Interviewer: What is the target, and where does the binder sit?

Designer: It is a phytocyanin domain, a cupredoxin from the Asteroideae plants. A nanobody is modelled against a site made of helices and neighbouring strands and loops. All the structures and outcomes we discuss are computed, not measured.

Interviewer: The target sequence is: MTPFNFNMLMFMAMLVAPMALATQHVVGDNDGWSNPRYPEFYAEWASLHTFNVGDTLFFNFTKEAHDVAEVPQEAYDQCHTEGAKVIIKSAGAVKLTSCGAHHYISTRKGDCETHQKVALYVQPSSV

The starting nanobody, numbered sequentially along its chain, is: QVQLQESGGGLVQAGGSLKLSCTASGLTFSTYTMGWFRQIARKKREFVASISSSGGMTNYLDSVKGRFIISRDDAKNTLYLQMNSLKPEDTAVYYCAARDLSDVIRKRPPKDYWGQGTQVTVSS

Predicted structure:
């Protein structure tokens, strides 16, 4: 149960009212995070979106079937999973905290090689 | 030289329908992700809808889902937006946008091309 403080809520709303709302992007839409239907699936998905600092990516997958690791471009291209930084192991959100290119893979055997990976460009924050 | 030209805007009453078109030249249309954005009176451009180069994947702003339909005809190099059940809050300048899928895959900042915009006005 979240305690409600009327003065805190009014104060916070006044302070943040002009800020743009962050977007949650559901990776792969209804297909979620899985072995894709065809190799370009996640690239097509990404092309439909504009990603901004502060947005979130939601990776929807069955626990223990897949994971999400953020990797450098070379590891992404080659599906090199050794030492990859796994950031979530169950369905969940990943916040985009920096601008530029980001590369995500599933490190489970065969996943990256079947193109369960997504690369995207995060727009710099305005001013 | 890439050119995007919107057409089909105008004045329509609330509850009515309008179909926007965007004709593209100077690009290989079938390889581009296409989208519609709108801008209300000096506010930031707002995403409305997008469609993949294959035509098999679409994305919509939540407030237009079920009312707006994006489509493309690659033989005519033309993008469409069918707008149904229009509301006064849909009043805006609507812009066509094109994004090269290869820029997304290559991790470069996307190079978006933009049209000049077409005004849609929805009266009460």
């Amino acid at each position: 149960m979240t305690p409600f403080n009327f003065n805190m809520l009014m104060f916070m709303a006044m302070l943040v009212a002009p800020m743009a709302l962050a977007t949650q992007h559901v990776v792969g839409d209804n297909d979620g995070w899985s072995n894709p239907r065809y190799p370009e699936f996640y690239a097509e998905w990404a092309s439909l979106h504009t990603f901004n600092v502060g947005d979130t990516l939601f990776f929807n997958f069955t626990k223990e079937a897949h994971d999400v690791a953020e990797v450098p471009q070379e590891a992404y291209d080659q599906c090199h999973t050794e030492g990859a930084k796994v950031i979530i192991k169950s369905a969940g959100a990943v916040k985009l905290t920096s601008c530029g290119a980001h590369h995500y893979i599933s490190t489970r055997k065969g996943d990256c090689e079947t193109h369960q990976k997504v690369a995207l460009y995060v727009q710099p924050s305005s001013v | 030289q890439v050119q995007l030209q919107e057409s089909g805007g105008g004045l329509v009453q609330a509850g009515g329908s309008l179909k926007l078109s965007c004709t593209a030249s100077g690009l290989t249309f079938s390889t581009y992700t296409m989208g519609w954005f709108r801008q209300i009176a000096r506010k930031k451009r707002e995403f409305v809808a997008s469609i993949s180069s294959s035509g098999g994947m679409t994305n919509y702003l939540d407030s237009v889902k079920g009312r707006f339909i994006i489509s493309r005809d690659d033989a005519k190099n033309t993008l469409y937006l069918q707008m149904n059940s229009l509301k006064p809050e849909d009043t805006a300048v609507y812009y066509c946008a094109a994004r090269d899928l290869s820029d997304v895959i290559r991790k470069r900042p996307p190079k978006d091309y933009w049209g000049q915009g077409t005004q849609v006005t929805v009266s009460s």

How do they meet?

Designer: CDR1 and CDR2 lie against the target helix carrying E44, S47 and L48. CDR3 touches it too, and reaches across to target D77 and Y121. Each mutant is compared with the parent sequence, meaning the best design so far.

Interviewer: Would the N59K and I105R mutant bind better or worse than the start?

Designer: Better, by prediction, so both swaps enter the parent sequence. In CDR3, I105 only grazes target A43. The pose shifts, and arginine lies against target Q73, Y76 and D77, with a salt bridge to D77 and a backbone hydrogen bond to H103. In CDR2, K59 settles against target L48. The charge pairing plausibly helps, though either swap could contribute.

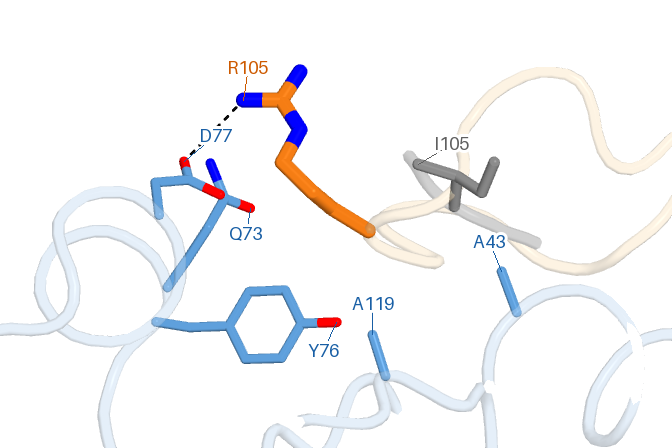
I105R near target A43, Q73, Y76 and D77, with the old side chain gray, the new one orange and target residues blue. Only one of the repeated predictions is pictured each time, with dashes for its possible hydrogen bonds; only those that persist from model to model count as bonds in the text.

Interviewer: Up, down or flat: how do K59Q and R106I affect binding?

Designer: Down, in the prediction. Binder Q59 still rests on target L48. Isoleucine in CDR3 keeps the contacts with target A119, L120 and Y121, but cannot make arginine's hydrogen bond to the backbone of A43. That loss may matter, as may removing two positive charges.

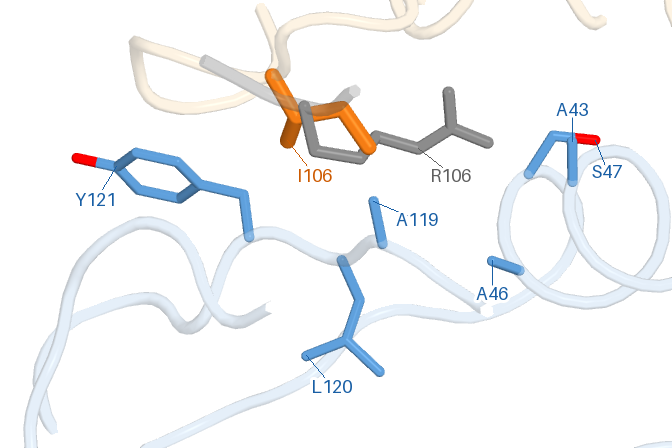
R106I beside target A43, A119, L120 and Y121.

Interviewer: Is R105P with R108L an upgrade?

Designer: No, it's a predicted downgrade. The pose shifts, and proline only brushes target Q73 and H103. It has neither a charge for target D77 nor a backbone NH to donate, which probably explains the cost. Binder position 108 skims target Y121 either way.

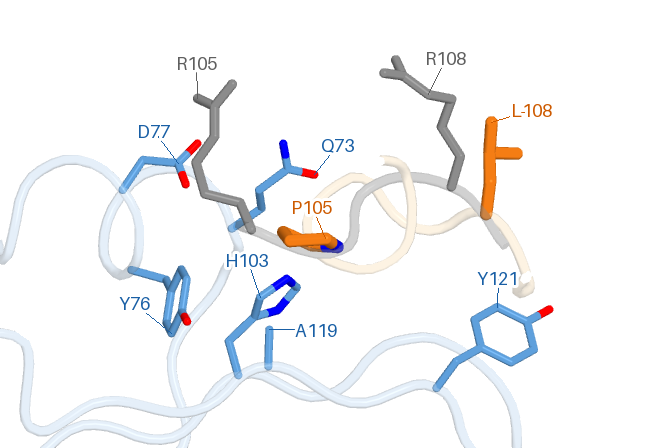
R105P and R108L with target Q73, D77, H103 and Y121.

Interviewer: Do T58Y and L101R strengthen or weaken the complex?

Designer: They weaken it, as modelled. In CDR3, position 101 trades leucine's contact with target S47 for one with E44, but arginine gains no salt bridge there. In CDR2, T58 grazes target L48, while tyrosine finds no steady partner. A new hydrogen bond from binder S52 to target E44 apparently fails to compensate.

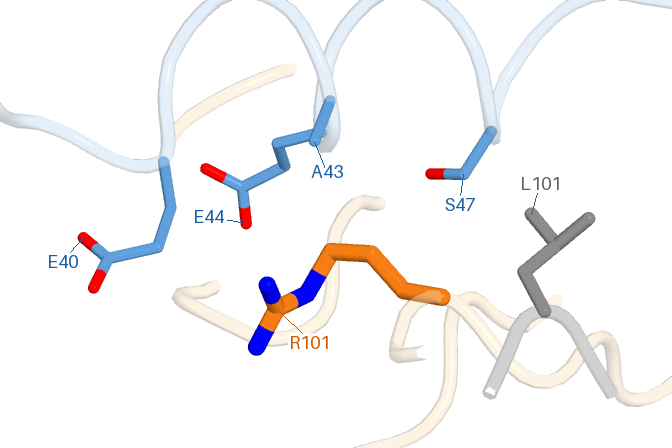
L101R near target E44 and S47.

Interviewer: Which way do I51P and M57F shift affinity?

Designer: Downward, and the predicted drop is large. In the parent's CDR2, M57 nestles among target F41, E44, W45 and L48, while I51 hardly reaches the target. The mutant cannot be placed reliably, so its contacts offer no explanation. Proline might distort the strand leading into the loop, or a rigid ring might not fit where flexible methionine does.

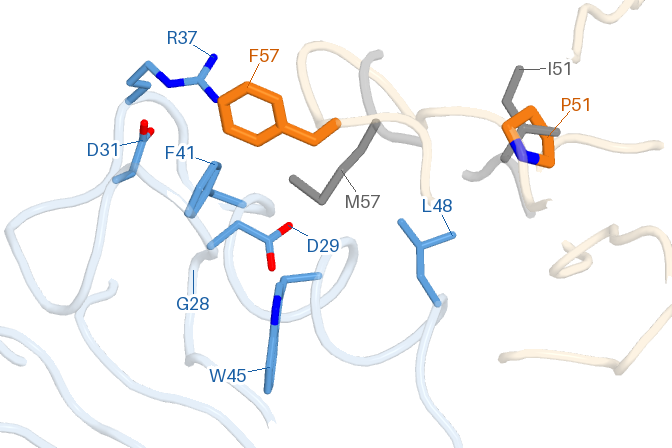
M57F and I51P laid onto the earlier design's pose, near target F41, W45 and L48.

Interviewer: Would R106S with R108G bind better or worse than the parent sequence?

Designer: Worse, by prediction. Serine gives up arginine's hydrogen bond to target A43 and its packing against A119, L120 and Y121. Binder K107 also loses target Q73, while position 108 stays marginal. The short serine probably leaves too much of the target's strand uncovered.

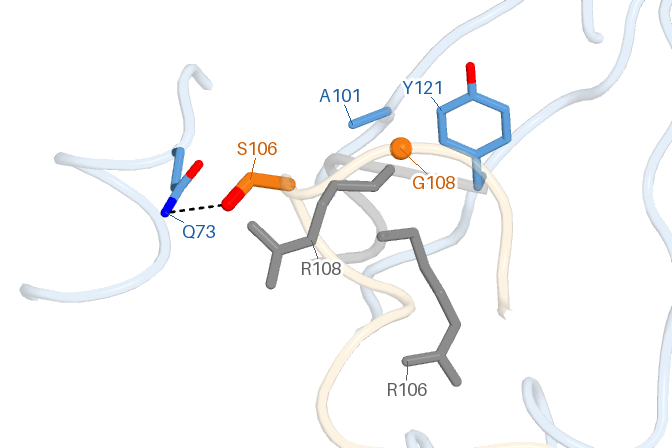
R106S and R108G near target Q73, A101 and Y121, with the old binder laid onto the new pose.

Interviewer: Up, down or flat for G56A with K107G?

Designer: Up, in the prediction, and both swaps are carried forward. Alanine gives CDR2 a light touch on target Y38 and E44, while glycine gives up lysine's contact with target Q73. Elsewhere, binder S52 gains a hydrogen bond to target E44, and binder V104 settles onto target L120 and Y121, although binder R106 leaves target A119. Glycine's flexibility may let CDR3 seat differently, but the two swaps' effects cannot be separated.

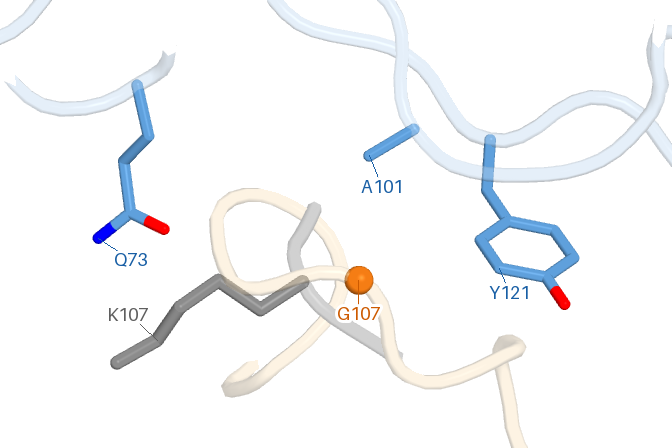
K107G beside target Q73, A101 and Y121.

Interviewer: Is S54Y with R105L an upgrade on this new parent sequence?

Designer: No, it's modelled as a downgrade. Tyrosine adds packing against target Y38 and E40, and its CDR2 neighbours gain backbone hydrogen bonds. Leucine, however, rests on target A43, abandoning the D77 salt bridge, the H103 hydrogen bond and the packing against Y76 and A119. Binder R99 also loses its bond to target T50. The CDR3 losses seem to outweigh the CDR2 gains.

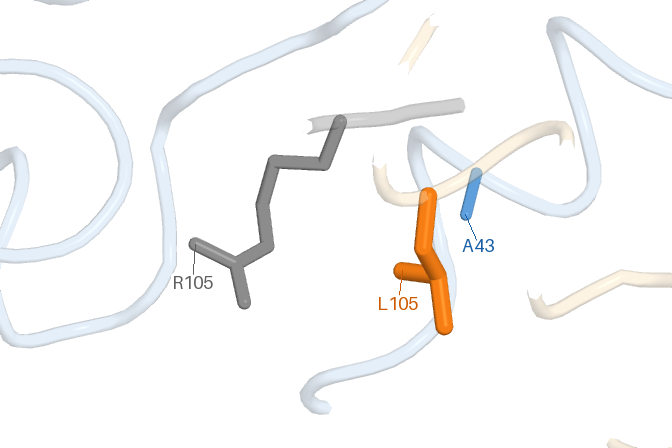
R105L beside target A43, with the old binder laid onto the new pose.

Interviewer: Do R106S and R108Y strengthen or weaken the complex?

Designer: Neither; predicted binding is about the same, and the parent sequence stays. Binder R106 now leans only on target Q73, so serine probably has less to lose than before. Tyrosine at 108, like arginine, just skims target Y121. What a swap costs can depend on the design around it.

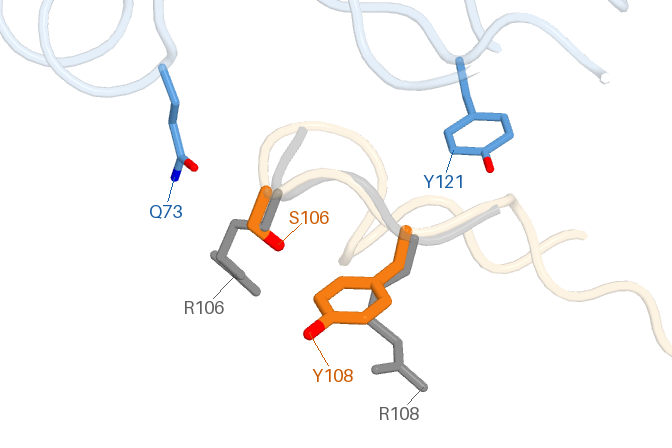
R106S and R108Y with target Q73 and Y121.

Interviewer: In which direction do I51F and R99A move affinity?

Designer: Downward; it is expected to fall steeply. Alanine cannot make the hydrogen bond from CDR3's R99 to target T50, and binder F51 has no steady target contact. The pose shifts, moving binder V104 from target L120 and Y121 to A46 and S47. Either the lost bond or extra bulk within the nanobody could be responsible.

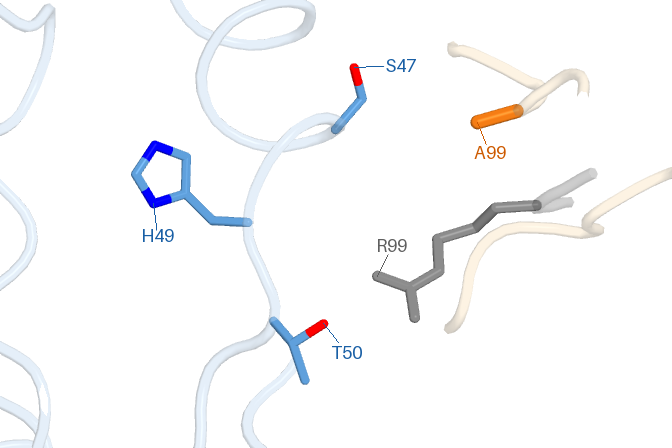
R99A near target S47, H49 and T50.

Interviewer: Would the R105K and R108D mutant bind better or worse?

Designer: Worse, as computed. Lysine keeps the salt bridge to target D77, the backbone bond to H103 and contact with Y76, but no longer packs against D77 or A119. Arginine's broad, flat tip may therefore offer more than charge. Binder D108 hardly meets target Y121, though its reversed charge could also hurt.

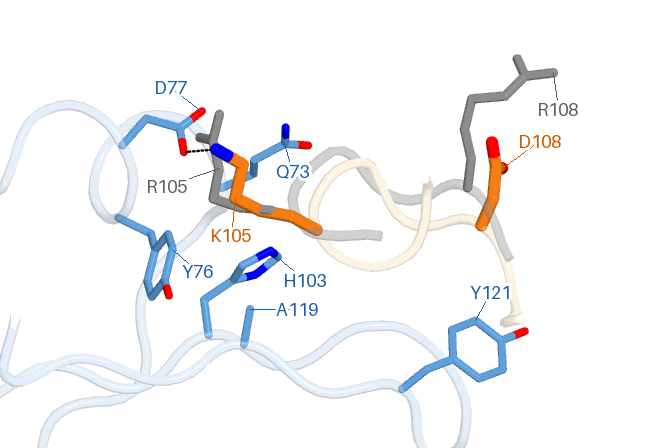
R105K and R108D with target Y76, D77, H103, A119 and Y121.

Interviewer: Up, down or flat for V104I with G107R?

Designer: Down, by prediction. Although larger than valine, isoleucine only grazes target L120 and Y121. The new arginine makes glancing contacts, and binder R105 comes away from target Y76 and A119. Added bulk at either position may keep this stretch of CDR3 from lying close.

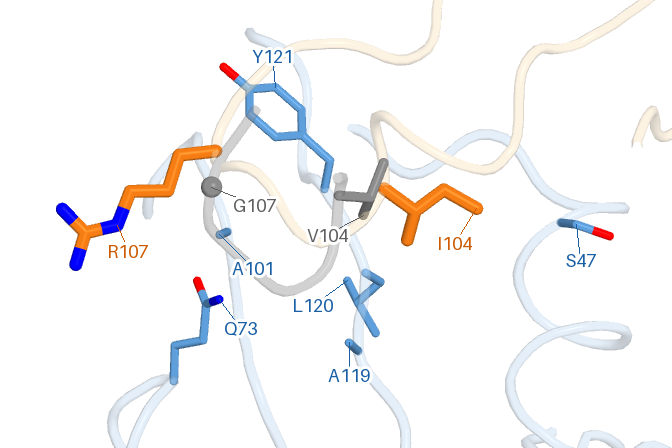
V104I and G107R near target Q73, A119, L120 and Y121.

Interviewer: Is S53A with S54I an upgrade?

Designer: Yes, it's a predicted upgrade, and both swaps join the parent sequence. Isoleucine loses serine's side-chain hydrogen bond to target E44, but keeps the backbone one and packs against target Y38 and E44. Binder A53 adds its own backbone bond to that glutamate, while binder M57 loses target L48. Nonpolar contact with the tyrosine ring, alongside the backbone bonds, plausibly repays those losses.

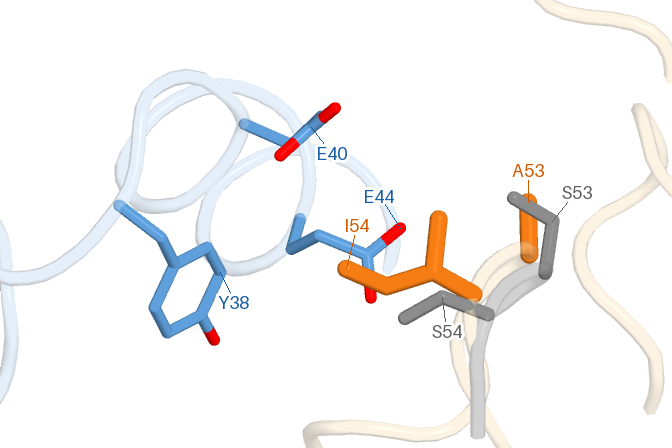
S54I and S53A beside target Y38, E40 and E44.

Interviewer: Do I54F and G107Y strengthen or weaken the complex?

Designer: They weaken it greatly, in the prediction. Phenylalanine exchanges target Y38 for E40, and binder A53 loses its bond to target E44. Tyrosine reaches target Q73, but binder R106 loses that contact and binder R105 loses target A119. The rings may be displacing well-placed neighbours in both loops.

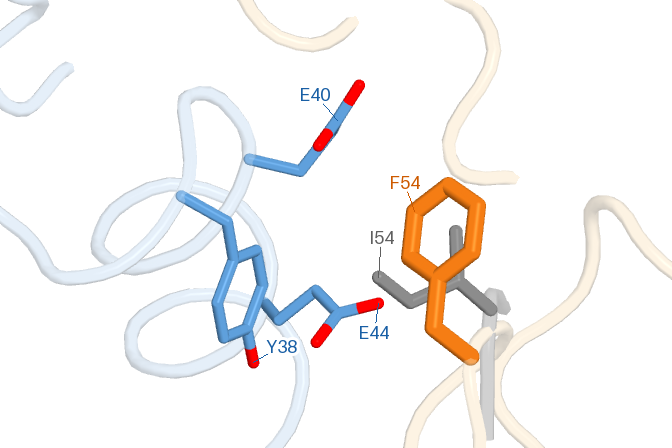
I54F with target Y38, E40 and E44.

Interviewer: Which way do I51M and P110F shift affinity?

Designer: Downward, by prediction. In CDR3, P110 rests against target Y121, a common pairing of proline with an aromatic ring. Phenylalanine leaves it and merely brushes target A46, S47 and H49. Binder R99, L101 and V104 lose contacts too, although CDR2 gains some. Binder position 51 stays marginal, so I suspect the loss of proline's shaping of the loop, without excluding the methionine.

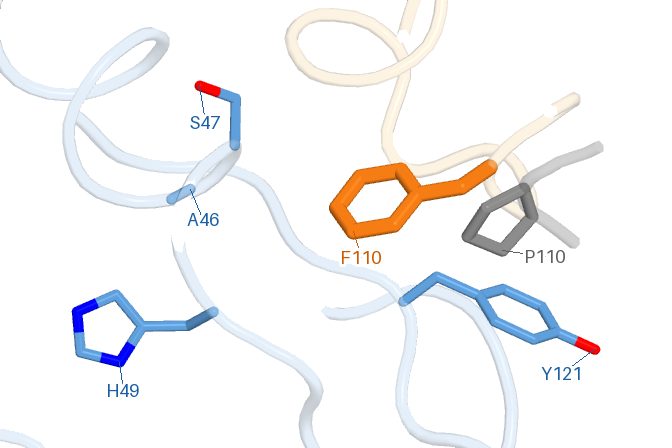
P110F near target A46, S47, H49 and Y121.

Interviewer: Which design comes out best overall?

Designer: The one carrying S53A, S54I, G56A, N59K, I105R and K107G. It is predicted to bind far better than the start, with a confidently modelled interface. Its sequence is: QVQLQESGGGLVQAGGSLKLSCTASGLTFSTYTMGWFRQIARKKREFVASISAIGAMTKYLDSVKGRFIISRDDAKNTLYLQMNSLKPEDTAVYYCAARDLSDVRRGRPPKDYWGQGTQVTVSS

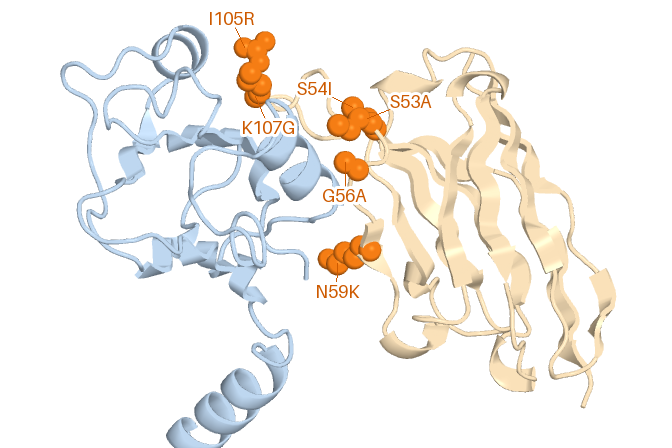
The whole final complex, with the target pale blue, the binder pale orange and side chains that differ from the start as orange spheres.

Interviewer: What does this target want from a binder?

Designer: Because the swaps come in pairs, preferences at single positions are inferences. In CDR2, the predictions favor hydrogen bonds to target E44 from binder S52 and the backbone of A53 and I54. Around these they favor nonaromatic packing: binder I54 and A56 on target Y38, binder M57 on target F41 and W45, and binder K59 on target L48.

Nearby, binder T33 and L101 meet target S47, and binder R99 donates a hydrogen bond to target T50. Further along CDR3, the predictions favor arginine at 105, to pair with target D77 and cover Y76 and A119. They also favor compact valine at 104 and prolines at 109 and 110 against target Y121, with glycine at 107.

They disfavor shortening the arginines at binder positions 99 and 105, or adding bulk at 104, 107 or 110. Mutants with an aromatic ring at 54 or 57, or any of the replacements tried for I51, are also predicted to bind more weakly.